An aspartate at the end of a short helix marks this site on SdhE, an FAD assembly factor from Rhodospirillales. The starting antibody Fv meets it from both chains and also reaches across to the target's C-terminal helix. All structures here are computed, and the effect of each swap is inferred from how a prediction rates the interface, with nothing measured.

The target sequence is: MAESLDIRRKRLKLLSHQRGMLETSLLLRAFAERFLPDLNADGLDRYEAVVDALDNDLMDWIVGKTPPPAHIDPGIIEIIKNIRNET

The starting Fv is: VH: QVQLVESGPEMRKPGESLKISCKTSGYNLKYFYSAWVRQLPGKGLQWMGIIYAGDGDTRYHPSVQGHVTMSTDSSLTTAYLQWSSLKASDTGIYYCARGGPPGFIIQRFESWGQGTLVTVSS VL: DIQLTQSPDSLAVSLGERATINCKSSQSLLSSSNGKNRLAWYQHKSGQPPKLLFFWASSRASGVSDRFSGSGSGTDFTLTIDNLQAEDVALYYCQHAGARYTNFGQGTKLEIK

Heavy-chain residues are marked HC and light-chain residues LC, numbered sequentially along each chain; residues with no chain label belong to the target. The aspartate is D38. In CDR-H3, HC R108 forms a salt bridge with it and HC I105 pairs with its backbone, while LC W56 adds a hydrogen bond. CDR-H1 lies along the helix running from P74 to N82, and CDR-L1 touches R9 and P37. Each design is built on and compared with the best so far, which I call the template.

The first design combines HC N28T with LC K36R, and it ranks higher than the start. In CDR-H1, the asparagine bonded to E78 only through its backbone; threonine keeps that bond and adds one from its hydroxyl, a natural partner for a carboxylate. In CDR-L1, arginine rests on P37 as lysine did. The extra hydrogen bond is a plausible cause, but the swaps are not separated. Both enter the template.

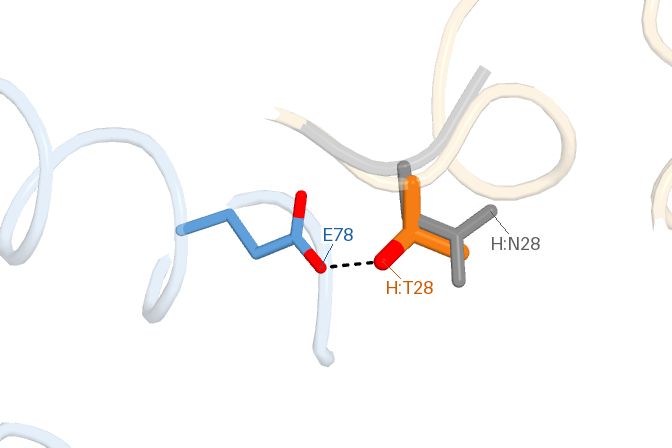
HC N28T beside E78, with the old side chain in gray, the new one in orange and target residues in blue. In every panel, a dashed line is a polar contact in that particular model; the text counts only contacts that most of the models share.

With HC F32L and LC S33R, predicted binding is greatly reduced. The CDR-H1 phenylalanine lay across G75, E78 and I79, whereas the smaller leucine reaches only G75. Arginine at LC 33 keeps the backbone bond to R9 but gives up serine's side-chain bond, and it brings a positive charge toward another arginine. Either loss could matter, and neither swap is kept.

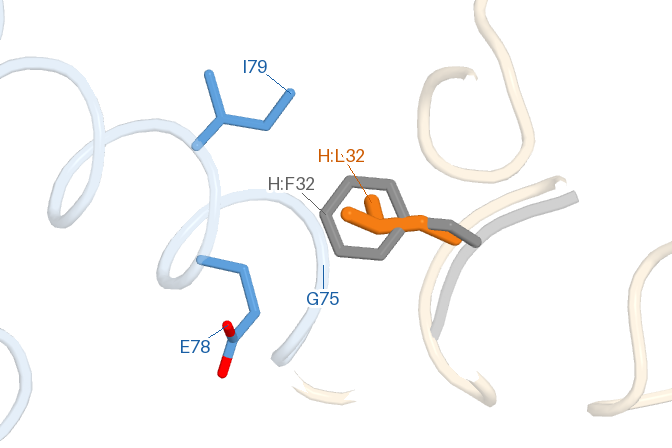
HC F32L with G75, E78 and I79.

HC G54R, in CDR-H2, outperforms the template in silico. The glycine had no consistent contact with the target, while arginine is long enough to lie against P74. The gain probably comes from extending the interface at its edge, where a charged tip can stay solvated. HC R54 joins the template.

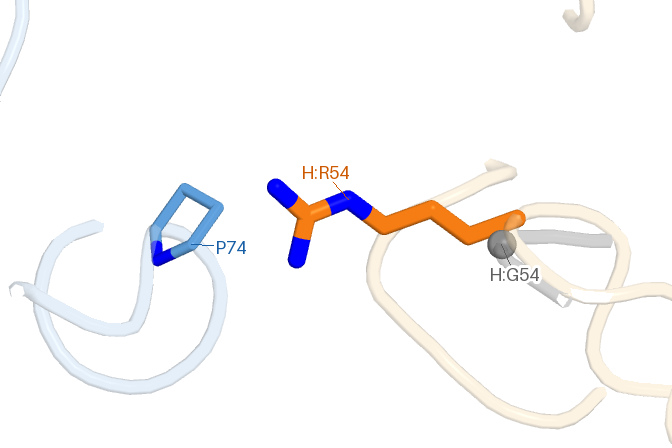
HC G54R next to P74.

HC P101W leaves predicted binding essentially unchanged. This CDR-H3 proline touched G75 and I79. Tryptophan retains both, spreads over L39, G43, R46 and I76, and hydrogen-bonds to D73. Meanwhile HC F32 lets go of G75, HC R98 loses its bond to N82, and HC P102 comes off R46. The large ring seems to buy its new surface by disturbing its neighbors, so the template keeps proline.

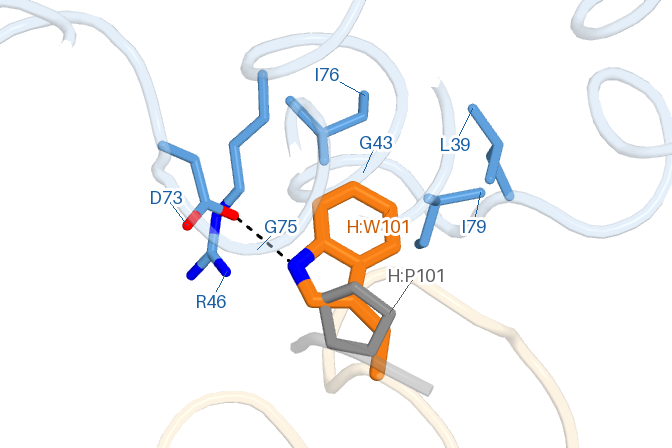
HC P101W among L39, G43, R46, D73, G75, I76 and I79.

Next comes HC I105K, which scores below the template. The isoleucine, also in CDR-H3, lay against D38, L39 and N40. Lysine preserves the backbone pairing and the contact with D38, but leaves the other two and puts its charge near R9. With an aspartate so close, lysine might look attractive, yet repulsion from R9 and poorer packing apparently prevail. Isoleucine stays.

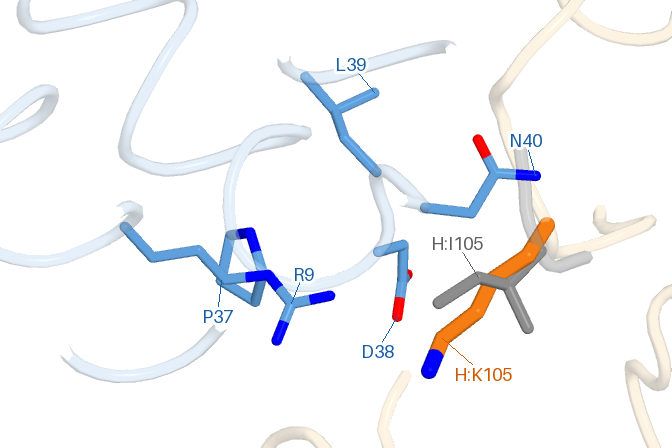
HC I105K with R9, P37, D38, L39 and N40.

When HC F32L is paired with HC R108Y, computed binding goes down sharply. The model cannot place the Fv with confidence, so there are no new contacts to read. The pair removes both the ring that covered G75, E78 and I79 and the arginine that bridged to D38, bonded to the R34 backbone and leaned on F35. Their shares of the damage are unknown, and the design is dropped.

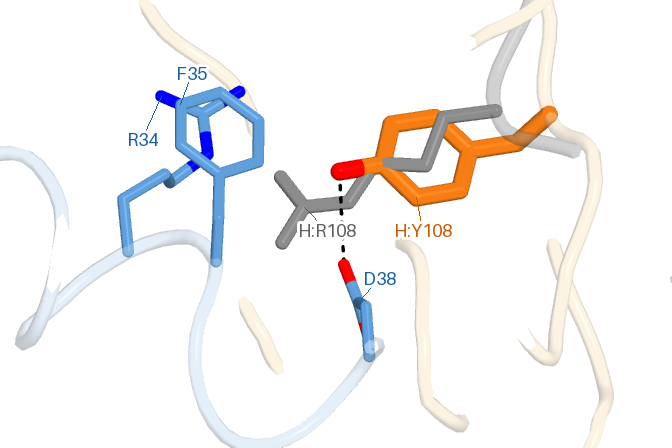
HC R108Y with R34, F35 and D38.

HC R108F on its own ranks far lower than the template. Phenylalanine makes no lasting contact where arginine engaged R34, F35 and D38, and the hydrogen bonds from HC R98 to N82 and from the LC S33 side chain to R9 also disappear. Here a single swap is responsible. I infer that this spot needs a positive, hydrogen-bonding group, which neither phenylalanine nor tyrosine can replace. Arginine remains.

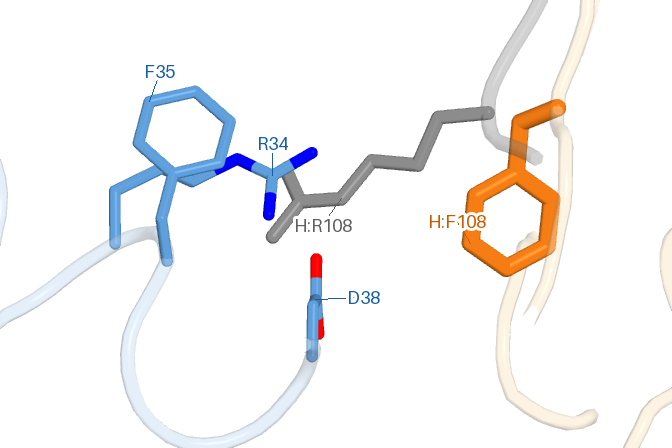
HC R108F with R34, F35 and D38.

A design carrying HC T28K, HC R54Y and HC F104P underperforms badly in silico. Its placement on the target is too uncertain to interpret. In the template, these positions bond to E78, rest on P74, and cover F35, D38 and L39, respectively. Proline at HC 104 is a reasonable suspect, since it removes a ring and constrains the backbone right beside the pairing with D38, but the three swaps cannot be disentangled. None is retained.

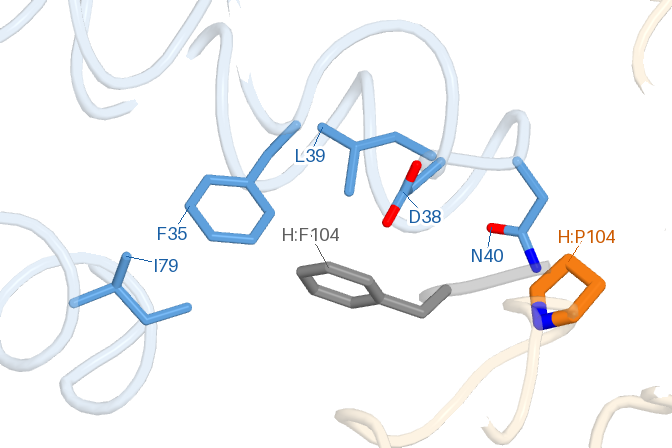
HC F104P, with the variant laid onto the earlier design's pose, near F35, D38, L39, N40 and I79.

For HC T28G, HC Y31N and LC S33T together, predicted binding is reduced. Glycine holds E78 by the backbone alone. Asparagine at HC 31 still touches P74, but trades the tyrosine's packing on E78 for a hydrogen bond. Threonine at LC 33 gains contact with N40 and keeps the backbone bond to R9 while losing the side-chain one. The new contacts do not seem to repay the losses, and the template stands.

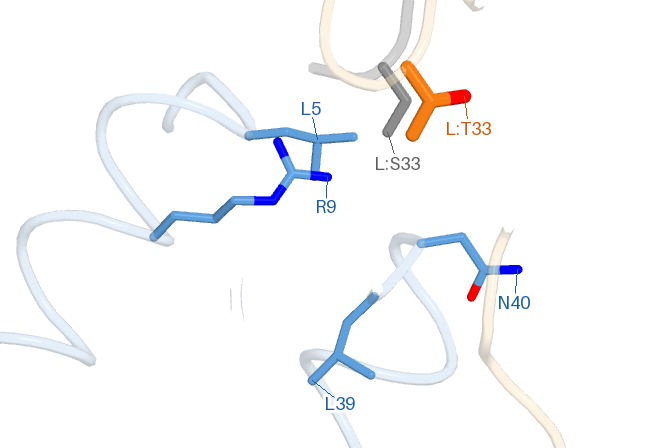
LC S33T with L5, R9, L39 and N40.

HC T28V with HC I105F scores far below the template. Valine sits against E78 without either of threonine's hydrogen bonds. Phenylalanine at HC 105 touches the same residues as isoleucine and keeps the backbone pairing, although neighboring HC F104 shifts off D38 and onto I79. These modest changes do not fully explain so large a drop, and the design is set aside.

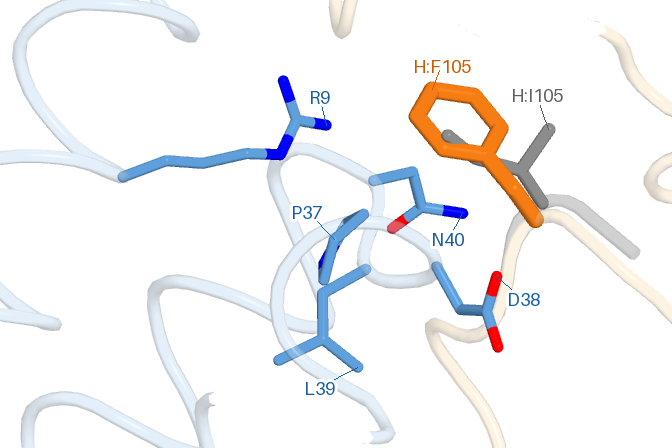
HC I105F with R9, P37, D38, L39 and N40.

Combining HC T28V, HC G100Y and HC G103F, computed binding goes up. HC G100 had no regular partner, and tyrosine there now packs against F35 and I79. HC G103 offered only a backbone bond to N40; phenylalanine keeps it and settles into a pocket lined by L39, D42, G43, R46, D73 and I76. Valine rests on E78, this time with the backbone bond intact.

Filling space that the two CDR-H3 glycines left empty is the likeliest explanation, though no swap is isolated. HC W101 reached much of the same pocket without benefit, so the position a ring comes from may matter. Valine at HC 28 is evidently tolerated here, which points suspicion toward HC I105F in the previous design. All three swaps pass into the template.

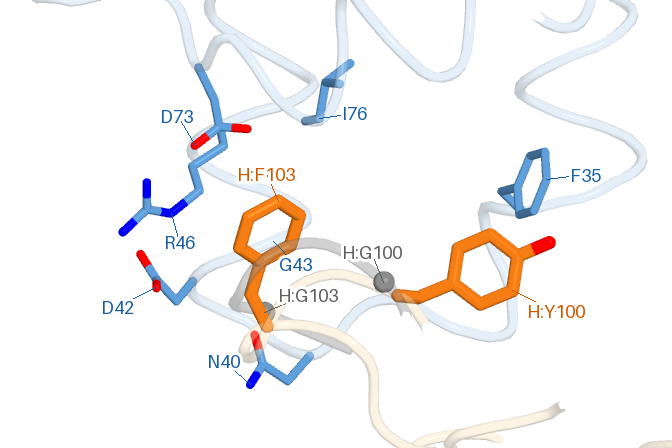
HC G103F and HC G100Y with F35, N40, D42, G43, R46, D73 and I76.

HC I106Y plus LC S33D ranks about level with the template. Tyrosine only grazes D38, as isoleucine did. Aspartate at LC 33 keeps the backbone bond to R9 and picks up L5, but loses serine's side-chain bond and forms no salt bridge despite its complementary charge. HC Y100 also slips off I79, and HC R108 loses its bond to R34. Neither swap is adopted.

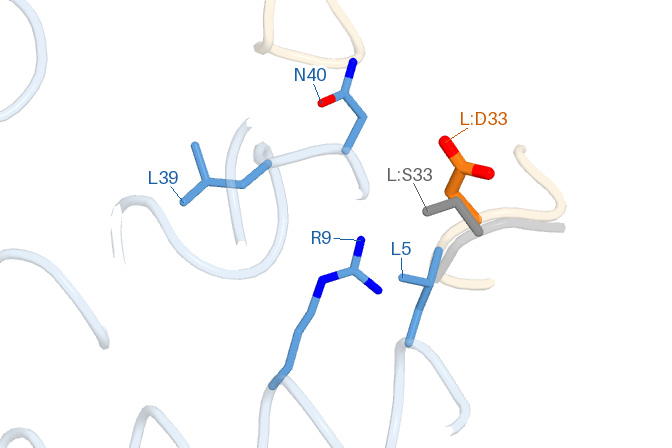
LC S33D with L5, R9, L39 and N40.

HC F104I underperforms the template in silico. The phenylalanine spanned F35, D38, L39 and I79, whereas isoleucine reaches only F35 and L39. Being hydrophobic is apparently not enough: a broad, flat ring can link the D38 region to the C-terminal helix, and the shorter branched chain falls short. Phenylalanine is kept.

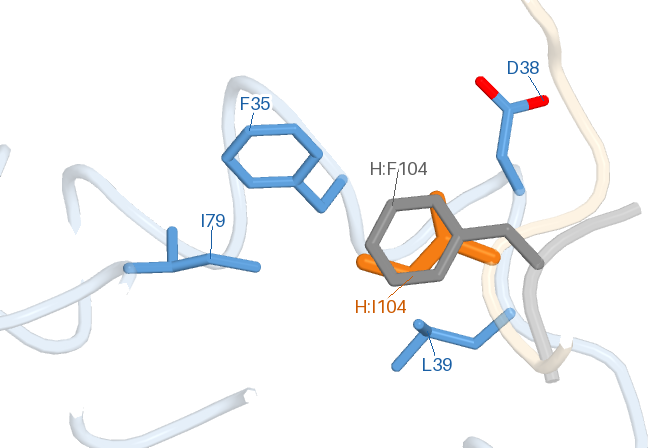
HC F104I with F35, D38, L39 and I79.

With HC I106V, predicted binding holds about steady. Valine packs on D38, which isoleucine merely brushed, while HC R54 comes off P74 and HC I105 off L39. Taken with the tyrosine result, this suggests that HC 106 is peripheral and fairly indifferent to size. The template is unaltered.

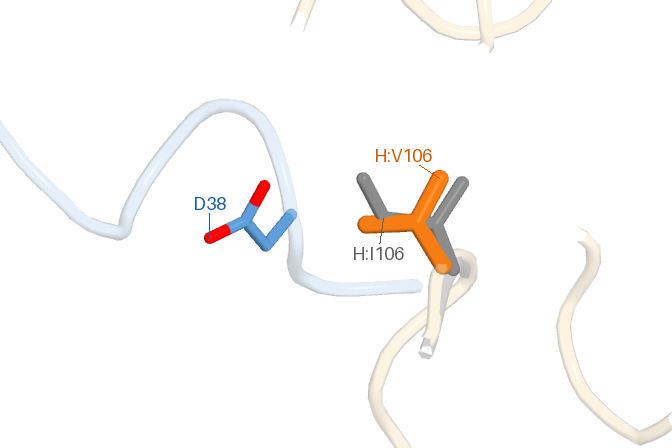
HC I106V beside D38.

HC F103Q together with LC R36V ranks much lower than the template. No reliable arrangement of the complex emerges. The swaps take away the ring in the pocket by L39 and I76 and the arginine lying on P37. Earlier designs docked with glycine at HC 103, so losing the ring may not be the whole story; a polar amide in that pocket or the short valine at LC 36 could also contribute. Both are rejected.

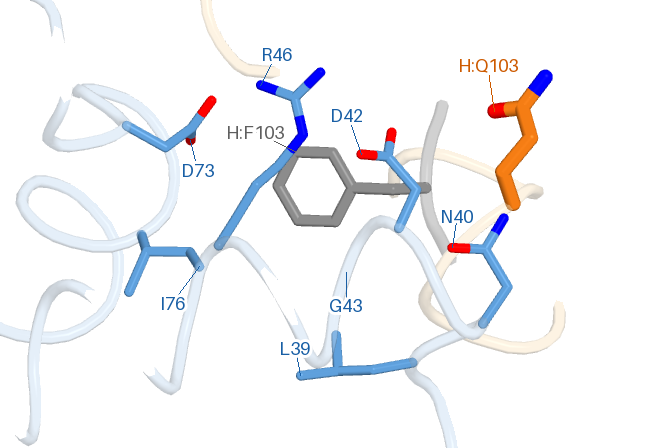
HC F103Q, with the variant laid onto the earlier design's pose, near L39, N40, D42, G43, R46, D73 and I76.

The best design overall carries HC N28V (by way of threonine), HC G54R, HC G100Y, HC G103F and LC K36R. It ranks far higher than the start, and its interface is confidently predicted. In this model HC R54 also forms a salt bridge with D73, although it lies close to the like charge of R46.

Its sequence is: VH: QVQLVESGPEMRKPGESLKISCKTSGYVLKYFYSAWVRQLPGKGLQWMGIIYARDGDTRYHPSVQGHVTMSTDSSLTTAYLQWSSLKASDTGIYYCARGYPPFFIIQRFESWGQGTLVTVSS VL: DIQLTQSPDSLAVSLGERATINCKSSQSLLSSSNGRNRLAWYQHKSGQPPKLLFFWASSRASGVSDRFSGSGSGTDFTLTIDNLQAEDVALYYCQHAGARYTNFGQGTKLEIK

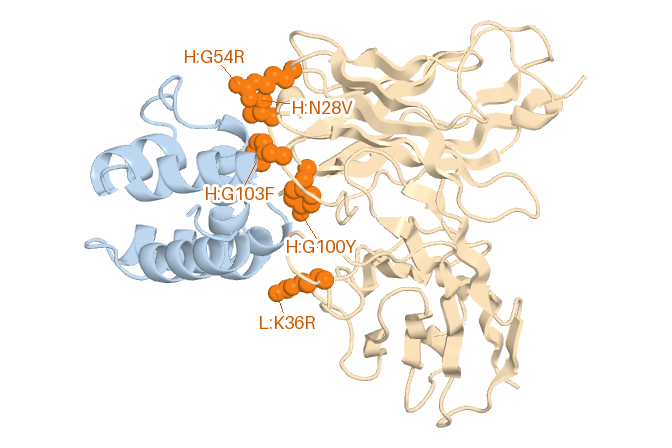
The whole final complex, with the target in pale blue, the binder in pale orange and side chains that differ from the start as orange spheres.

The predictions favor a binder anchored around D38, with arginine at HC 108 for the salt bridge and backbone pairing from HC 105 to D38 and from HC 103 to N40. Single swaps support that arginine, an aromatic ring at HC 104, isoleucine over lysine at HC 105, and a long side chain such as arginine at HC 54 reaching P74. Evidence from combined swaps also favors rings at HC 100 over F35 and I79, at HC 103 in the pocket by L39 and I76, and at HC 32 along the C-terminal helix. HC 28 can meet E78 with threonine or valine, and HC 106 has latitude.

The predictions argue against an aromatic in place of the arginine at D38, a positive charge near R9, and smaller side chains where rings cover the hydrophobic patch. Extra bulk appears to pay when it fills empty space and leaves the existing anchors in place.